Mutating a minibinder against a YopX protein domain

The binder covered a surface made mostly of loops on a YopX protein domain-containing protein from Bacillota. One loop presented a threonine and a tryptophan, another ran through proline, cysteine and aspartate, and an acidic stretch lay alongside. The 67-residue minibinder met this surface with its beta strands and loops. All structures here were modelled, and all binding outcomes were predicted from them rather than measured.

Target sequence: MSLVEHTYRVFKSTWGIYIKIIAEHTSISNYNEQDGIIEVCEGLKLVFANKQIVGEDTIIDEDVIYLIEGLKKVSGQILSNSKYEKNTIIVIHSINIAPCDFQEEGLVAAMIEWASIAFGFEVPPIDVAFNKETNKYEFLY

Starting binder: NTKEIDGYEVSVRKFRDKLAFRIKDDEGRLLDVIKDNGELRVEDNPFGRIENISLEYAKSLFEKAIQ

Co-folded model of the target and the binder:
Amino acid sequence: MSLVEHTYRVFKSTWGIYIKIIAEHTSISNYNEQDGIIEVCEGLKLVFANKQIVGEDTIIDEDVIYLIEGLKKVSGQILSNSKYEKNTIIVIHSINIAPCDFQEEGLVAAMIEWASIAFGFEVPPIDVAFNKETNKYEFLY
Amino acid sequence: NTKEIDGYEVSVRKFRDKLAFRIKDDEGRLLDVIKDNGELRVEDNPFGRIENISLEYAKSLFEKAIQ
């Protein structure tokens, strides 16, 4: 079990997106902590190694759905490339953000890129554009 | 909300219960400041940093930007 660090960054406007994920994966059977385990899909779970997610440099509980969305989009590729197959749990150790460079939807892209690196599969580049009228990044999957 | 003040591009956005201010110079370098409970602090930013303006001057730019 080894940690994988990935930084997602984009800067196409006055504001950017910066998200750093440090996480690892192991078998569900080997994971002893029981609180806060999230079902992503059959055979794939997500958990935070530390319960203190809330803070200035990290995400809040309301943001977690975006991580789940990202993992769902690539769950088949995760499970196909995991040596634990349909017995895989992803353990997030930290997510770091920059207060001036954050949009929750970026967590979807960041999580997908992390998974592609951690499990060794390729994903198409995720198209991202900045919409000046809404002052938001828009992602095309 | 973005304004040009003294040749700087000054942007203001809300981040949770705080205000985030970004000053951008003509070379694209940034200075980020967070206002939290009335206190201003400089934040690290991942894209570059302006090194030649004081926090007092930056505060004046932020005051003008929120008017």
């Amino acid at each position: 079990m080894s940690l994988v660090e990935h930084t997602y960054r984009v800067f196409k406007s006055t504001w950017g997106i910066y998200i750093k994920i440090i996480a690892e994966h192991t078998s569900i059977s080997n994971y002893n902590e029981q609180d806060g385990i999230i079902e992503v899909c059959e055979g794939l779970k997500l958990v935070f190694a530390n319960k203190q997610i809330v803070g200035e440099d990290t995400i809040i509980d309301e943001d977690v759905i975006y991580l789940i969305e990202g993992l769902k989009k690539v769950s088949g590729q995760i499970l196909s490339n995991s040596k634990y197959e349909k017995n895989t749990i992803i353990v997030i150790h930290s997510i770091n953000i920059a207060p001036c460079d954050f949009q929750e939807e970026g967590l979807v892209a960041a999580m997908i890129e992390w998974a592609s690196i951690a499990f060794g599969f390729e994903v198409p580049p995720i198209d991202v554009a900045f919409n000046k009228e809404t002052n938001k990044y828009e992602f095309l999957y | 909300n973005t304004k040009e003040i003294d040749g700087y591009e000054v942007s203001v956005r809300k981040f949770r219960d705080k205000l985030a201010f970004r000053i951008k110079d003509d070379e694209g370098r940034l200075l980020d400041v967070i206002k939290d409970n009335g206190e201003l602090r400089v934040e690290d930013n991942p894209f570059g940093r302006i090194e030649n303006i004081s926090l007092e001057y930056a505060k004046s730019l932020f005051e003008k930007a929120i008017q």

Trial 1 made Asp32Val in the binder's fourth strand, where the aspartate rested against target Cys100, near the like charge of target Asp101. What happened to predicted binding was that it went down, and the starting design stayed the current lead. The variant could not be placed reliably on the target, so no contacts explained the loss.

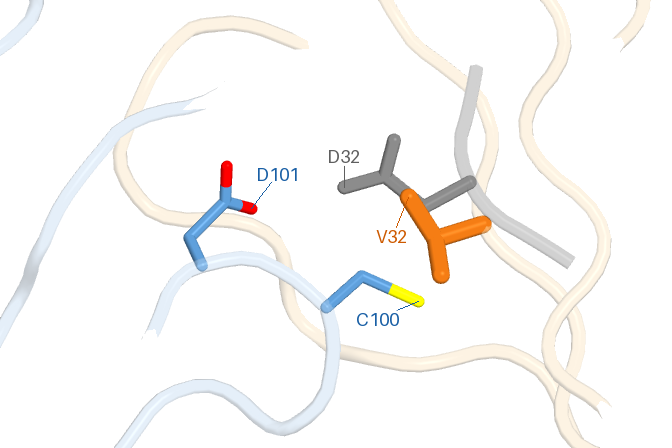
Asp32Val near target Cys100 and Asp101, with the old side chain gray, the new one orange and target residues blue. Dashes in these pictures mark polar contacts in a single prediction; the text goes by what most predictions agree on, which may be fewer bonds.

Trial 2 made Phe47Trp in a binder loop, where the phenylalanine touched target Arg9, Phe11, Gly16 and Asp101. The computed verdict was stabilizing for binding, and this became the current lead. Tryptophan kept those contacts except Gly16 and hydrogen-bonded to Asp101. An aromatic ring bearing a polar group probably suited this partly charged patch.

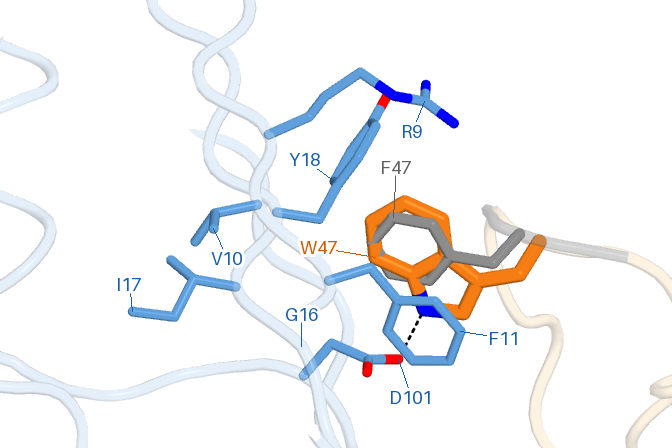
Phe47Trp with target Arg9, Phe11, Gly16 and Asp101.

Trial 3 made Val12Ile in the second strand, where the valine only grazed target Trp15. Seemingly, the variant's predicted affinity matched the current lead's, and it was not kept. Isoleucine also just brushed Trp15, so its extra carbon likely had little to bury.

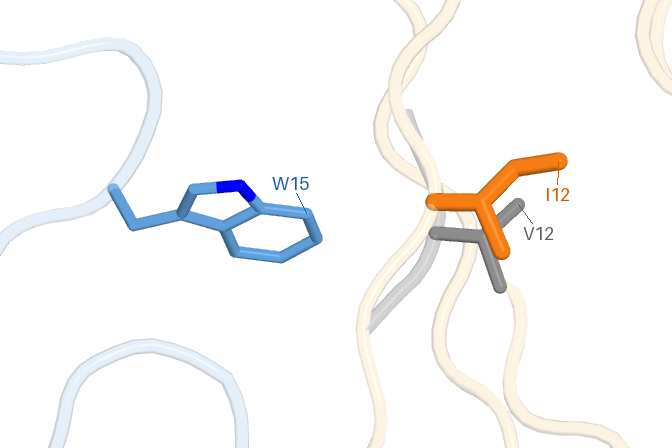
Val12Ile beside target Trp15.

Trial 4 made Arg13Lys in the same strand. The arginine lay against target Trp15 and hydrogen-bonded to the target backbone at Cys100 and Phe102. Predicted binding stayed put, so arginine remained. Lysine packed against Trp15 and Cys100 and kept the Cys100 bond, suggesting that either long, positive side chain could serve.

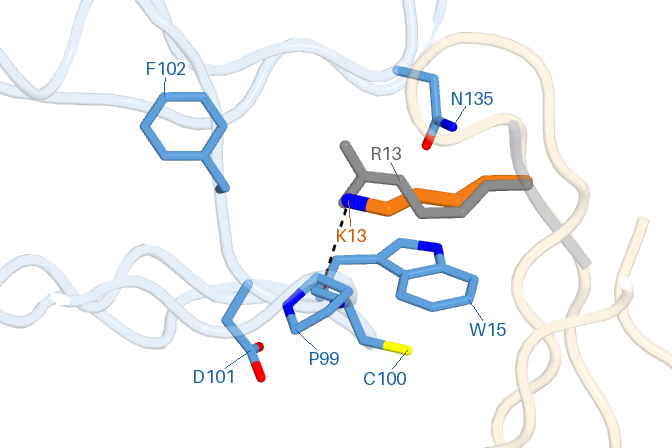
Arg13Lys with target Trp15, Cys100 and Phe102.

Trial 5 made Arg22Leu in the third strand. This arginine touched target Thr14 and Trp15, bonded to the Thr14 backbone and formed a salt bridge with target Asp101. The change was modelled as strongly destabilizing for binding and was dropped. Leucine leaned on target Trp15 and Cys100, but nonpolar packing apparently could not replace the hydrogen bond and charge pairing.

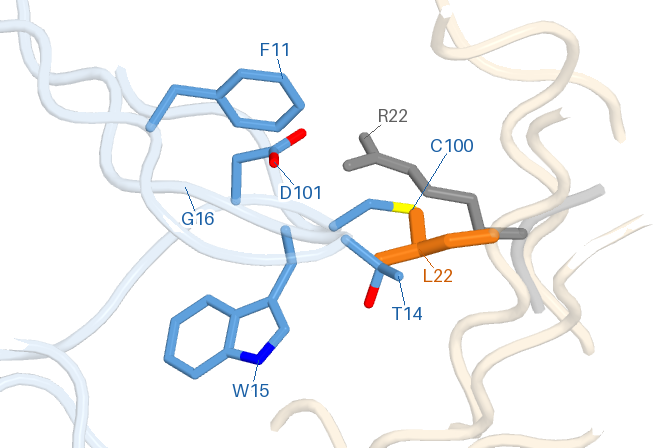
Arg22Leu with target Thr14, Trp15, Cys100 and Asp101.

Trial 6 combined Ser11Trp + Phe21Asn + Lys24Ile across the second and third strands. The serine touched target Trp15, the phenylalanine hardly reached target Cys100, and the lysine had no lasting contact. Predicted affinity appeared far higher, and all three mutations entered the current lead. Binder Trp11 packed against Trp15 and Cys100 and hydrogen-bonded to target Thr14, including its backbone. Binder Ile24 also met Thr14, while Asn21 stayed marginal. This trial alone could not divide the credit.

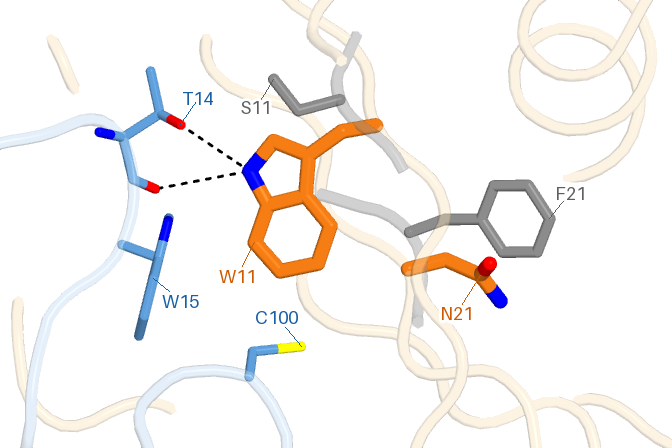
Ser11Trp + Phe21Asn with target Thr14, Trp15 and Cys100.

Trial 7 made Trp11Ala, replacing the residue that engaged target Thr14, Trp15 and Cys100. Predicted binding went down sharply, and tryptophan stayed. Alanine only skimmed Thr14, and the salt bridge from binder Arg41 to target Glu56 also disappeared. A methyl group was presumably too small to span the two target loops.

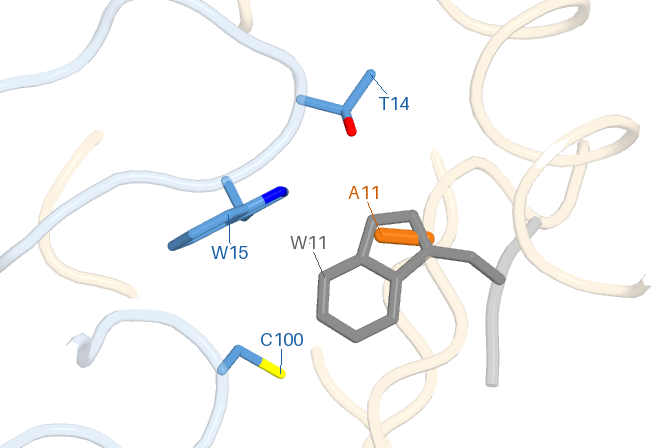
Trp11Ala with target Thr14, Trp15 and Cys100.

Trial 8 made Arg13Tyr, where the arginine now touched target Trp15 and bonded to the backbone of target Cys100. The computed verdict was heavily destabilizing for binding, and the mutation was discarded. No dependable bound arrangement emerged. Since lysine had been tolerated, the position may need a flexible, positive hydrogen-bond donor.

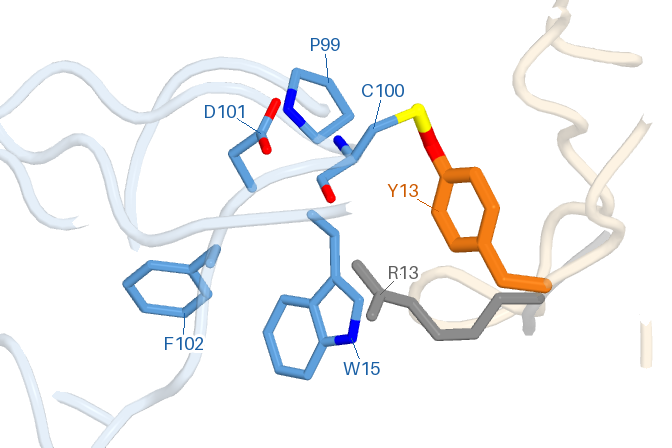
Arg13Tyr with target Trp15, Cys100 and Phe102.

Trial 9 made Trp47Tyr, where the tryptophan touched target Arg9, Phe11 and Asp101 and bonded to the last. Modelled affinity seemed about the same, so tryptophan was retained. Tyrosine packed against Phe11 and Asp101 without the hydrogen bond. That bond therefore looked dispensable, with either polar aromatic fitting the site.

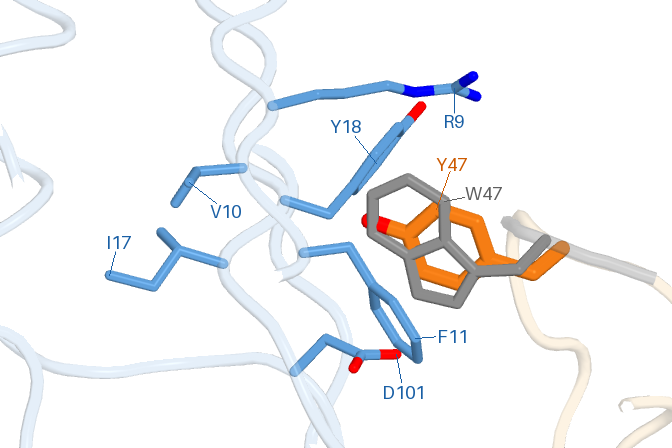
Trp47Tyr with target Arg9, Phe11 and Asp101.

Trial 10 made Asn21Phe, restoring the original residue where asparagine scarcely reached target Cys100. Predicted binding fell a long way, so asparagine stayed. Phenylalanine was just as peripheral, but binder Trp11 lost a hydrogen bond to target Thr14 and binder Ala20 lost contact with Cys100. Asn21 thus mattered in its own right, perhaps through how the sheet sat, although its direct contacts did not explain why.

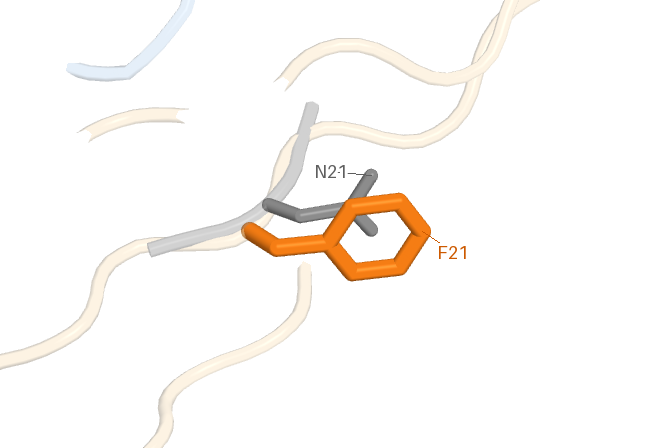
Asn21Phe, with no target residue near enough to draw.

Trial 11 made Ala20Trp in the third strand, where the alanine sat against target Cys100. The change was predicted to destabilize binding greatly and was rejected. The new ring touched target Pro99 and Cys100, but binder Trp11 and Arg13 both came off target Trp15. Its bulk probably wedged the neighbouring contacts apart.

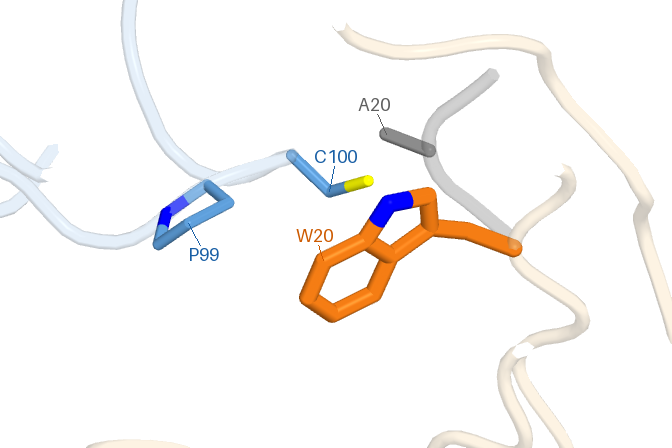
Ala20Trp with target Pro99 and Cys100.

Trial 12 made Glu43Ile in a binder loop, where the glutamate lay near target Glu56 and Asp57. Seemingly, predicted affinity was higher, and the variant became the current lead. Isoleucine settled on target Pro99, while binder Ile34 gained contact with Glu56 and binder Pro46 with target Ala98. Relief of charge repulsion, added nonpolar packing or both could account for the gain.

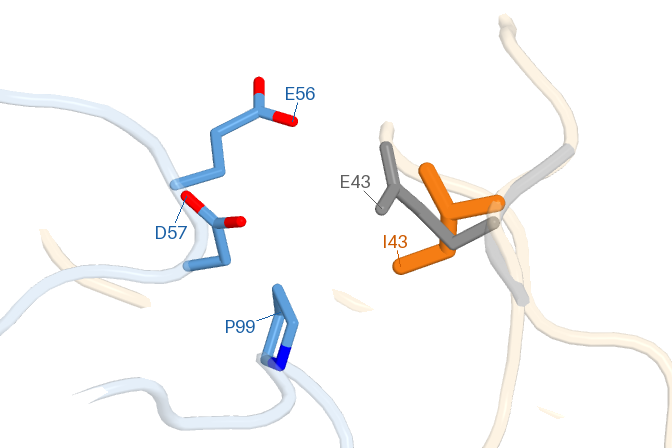
Glu43Ile with target Glu56, Asp57 and Pro99.

Trial 13 made Phe15Tyr in the second strand, where the ring lay against target Glu56, Ile97 and Pro99. Predicted binding held about level, and phenylalanine was kept. Tyrosine preserved that packing and bonded to the Glu56 backbone. The new bond may only have repaid the cost of taking the hydroxyl out of water.

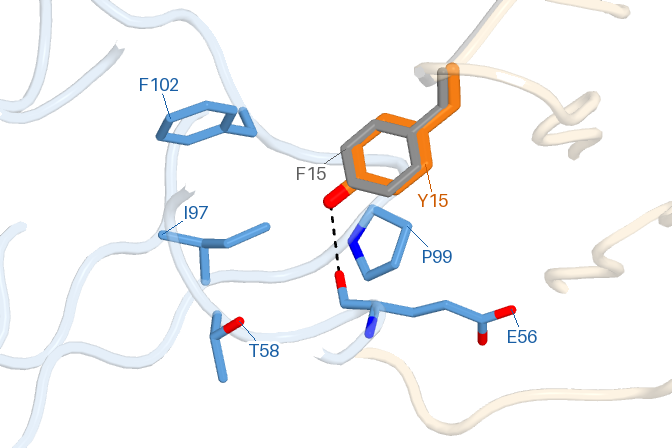
Phe15Tyr with target Glu56, Ile97 and Pro99.

Trial 14 made Trp11Gln, where the tryptophan bonded to target Thr14 and covered target Trp15 and Cys100. The modelled verdict was severely destabilizing for binding, leaving the current lead unchanged. Glutamine kept a hydrogen bond to Thr14 but lost the backbone bond and the packing, suggesting that a polar contact alone was insufficient.

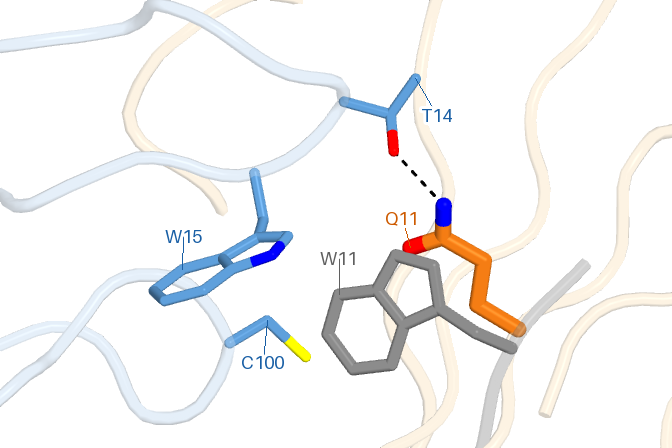
Trp11Gln with target Thr14, Trp15 and Cys100.

Trial 15 made Phe15Thr, replacing the ring that met target Glu56, Ile97 and Pro99. Predicted affinity appeared far lower than the current lead's, and the variant was set aside. Threonine bonded to the Pro99 backbone, but the packing vanished, and binder Arg16 lost its bonds to the target backbone at Gly55 and Thr58. The ring likely both filled this patch and positioned the adjoining binder loop.

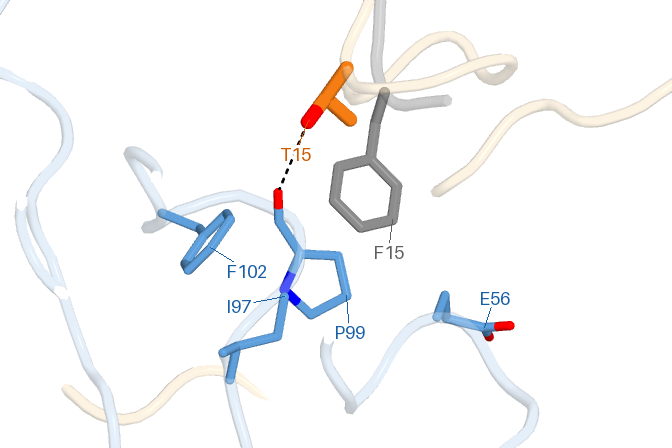
Phe15Thr with target Glu56, Ile97, Pro99 and Phe102.

Trial 16 made Trp11Ser, returning the starting residue to the position facing target Thr14, Trp15 and Cys100. Predicted binding went down, and tryptophan stayed. Serine touched and hydrogen-bonded to Trp15 but left Thr14 and Cys100, while binder Glu9 picked up Thr14. These substitute contacts may explain why the loss was milder than with alanine or glutamine.

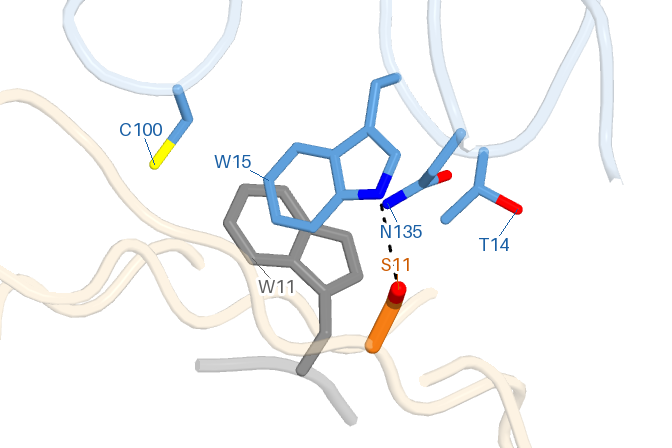
Trp11Ser with target Thr14, Trp15 and Cys100.

The best design came from trial 12 and carried Ser11Trp + Phe21Asn + Lys24Ile + Glu43Ile + Phe47Trp. It was predicted to bind far better than the start, with a confidently modelled interface.

Final binder: NTKEIDGYEVWVRKFRDKLANRIIDDEGRLLDVIKDNGELRVIDNPWGRIENISLEYAKSLFEKAIQ

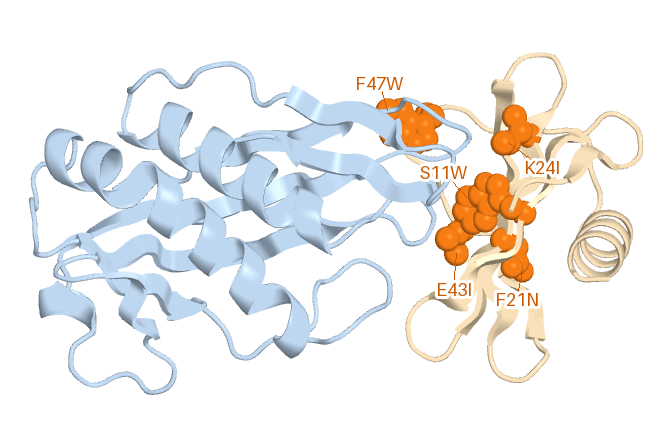
The final complex, with the target pale blue, the binder pale orange and side chains that differ from the start as orange spheres.

Overall, the predictions favored aromatic residues at three binder positions: tryptophan at 11 across target Thr14, Trp15 and Cys100, phenylalanine or tyrosine at 15 against target Ile97 and Pro99, and tryptophan or tyrosine at 47 by target Phe11 and Asp101. Around these, they favored arginine or lysine at 13 to reach the target backbone, arginine at 22 to pair with Asp101, and isoleucine over glutamate at 43 beside the acidic loop. Binder Asn21 was preferred despite minimal contact, while Ile24 was never tested alone.

The predictions argued against shrinking the aromatics at binder positions 11 and 15, crowding position 20, putting tyrosine at 13 or leucine at 22, and restoring phenylalanine at 21. They also favored aspartate over valine at 32, so an acidic residue near a like charge on the target was not always worth replacing.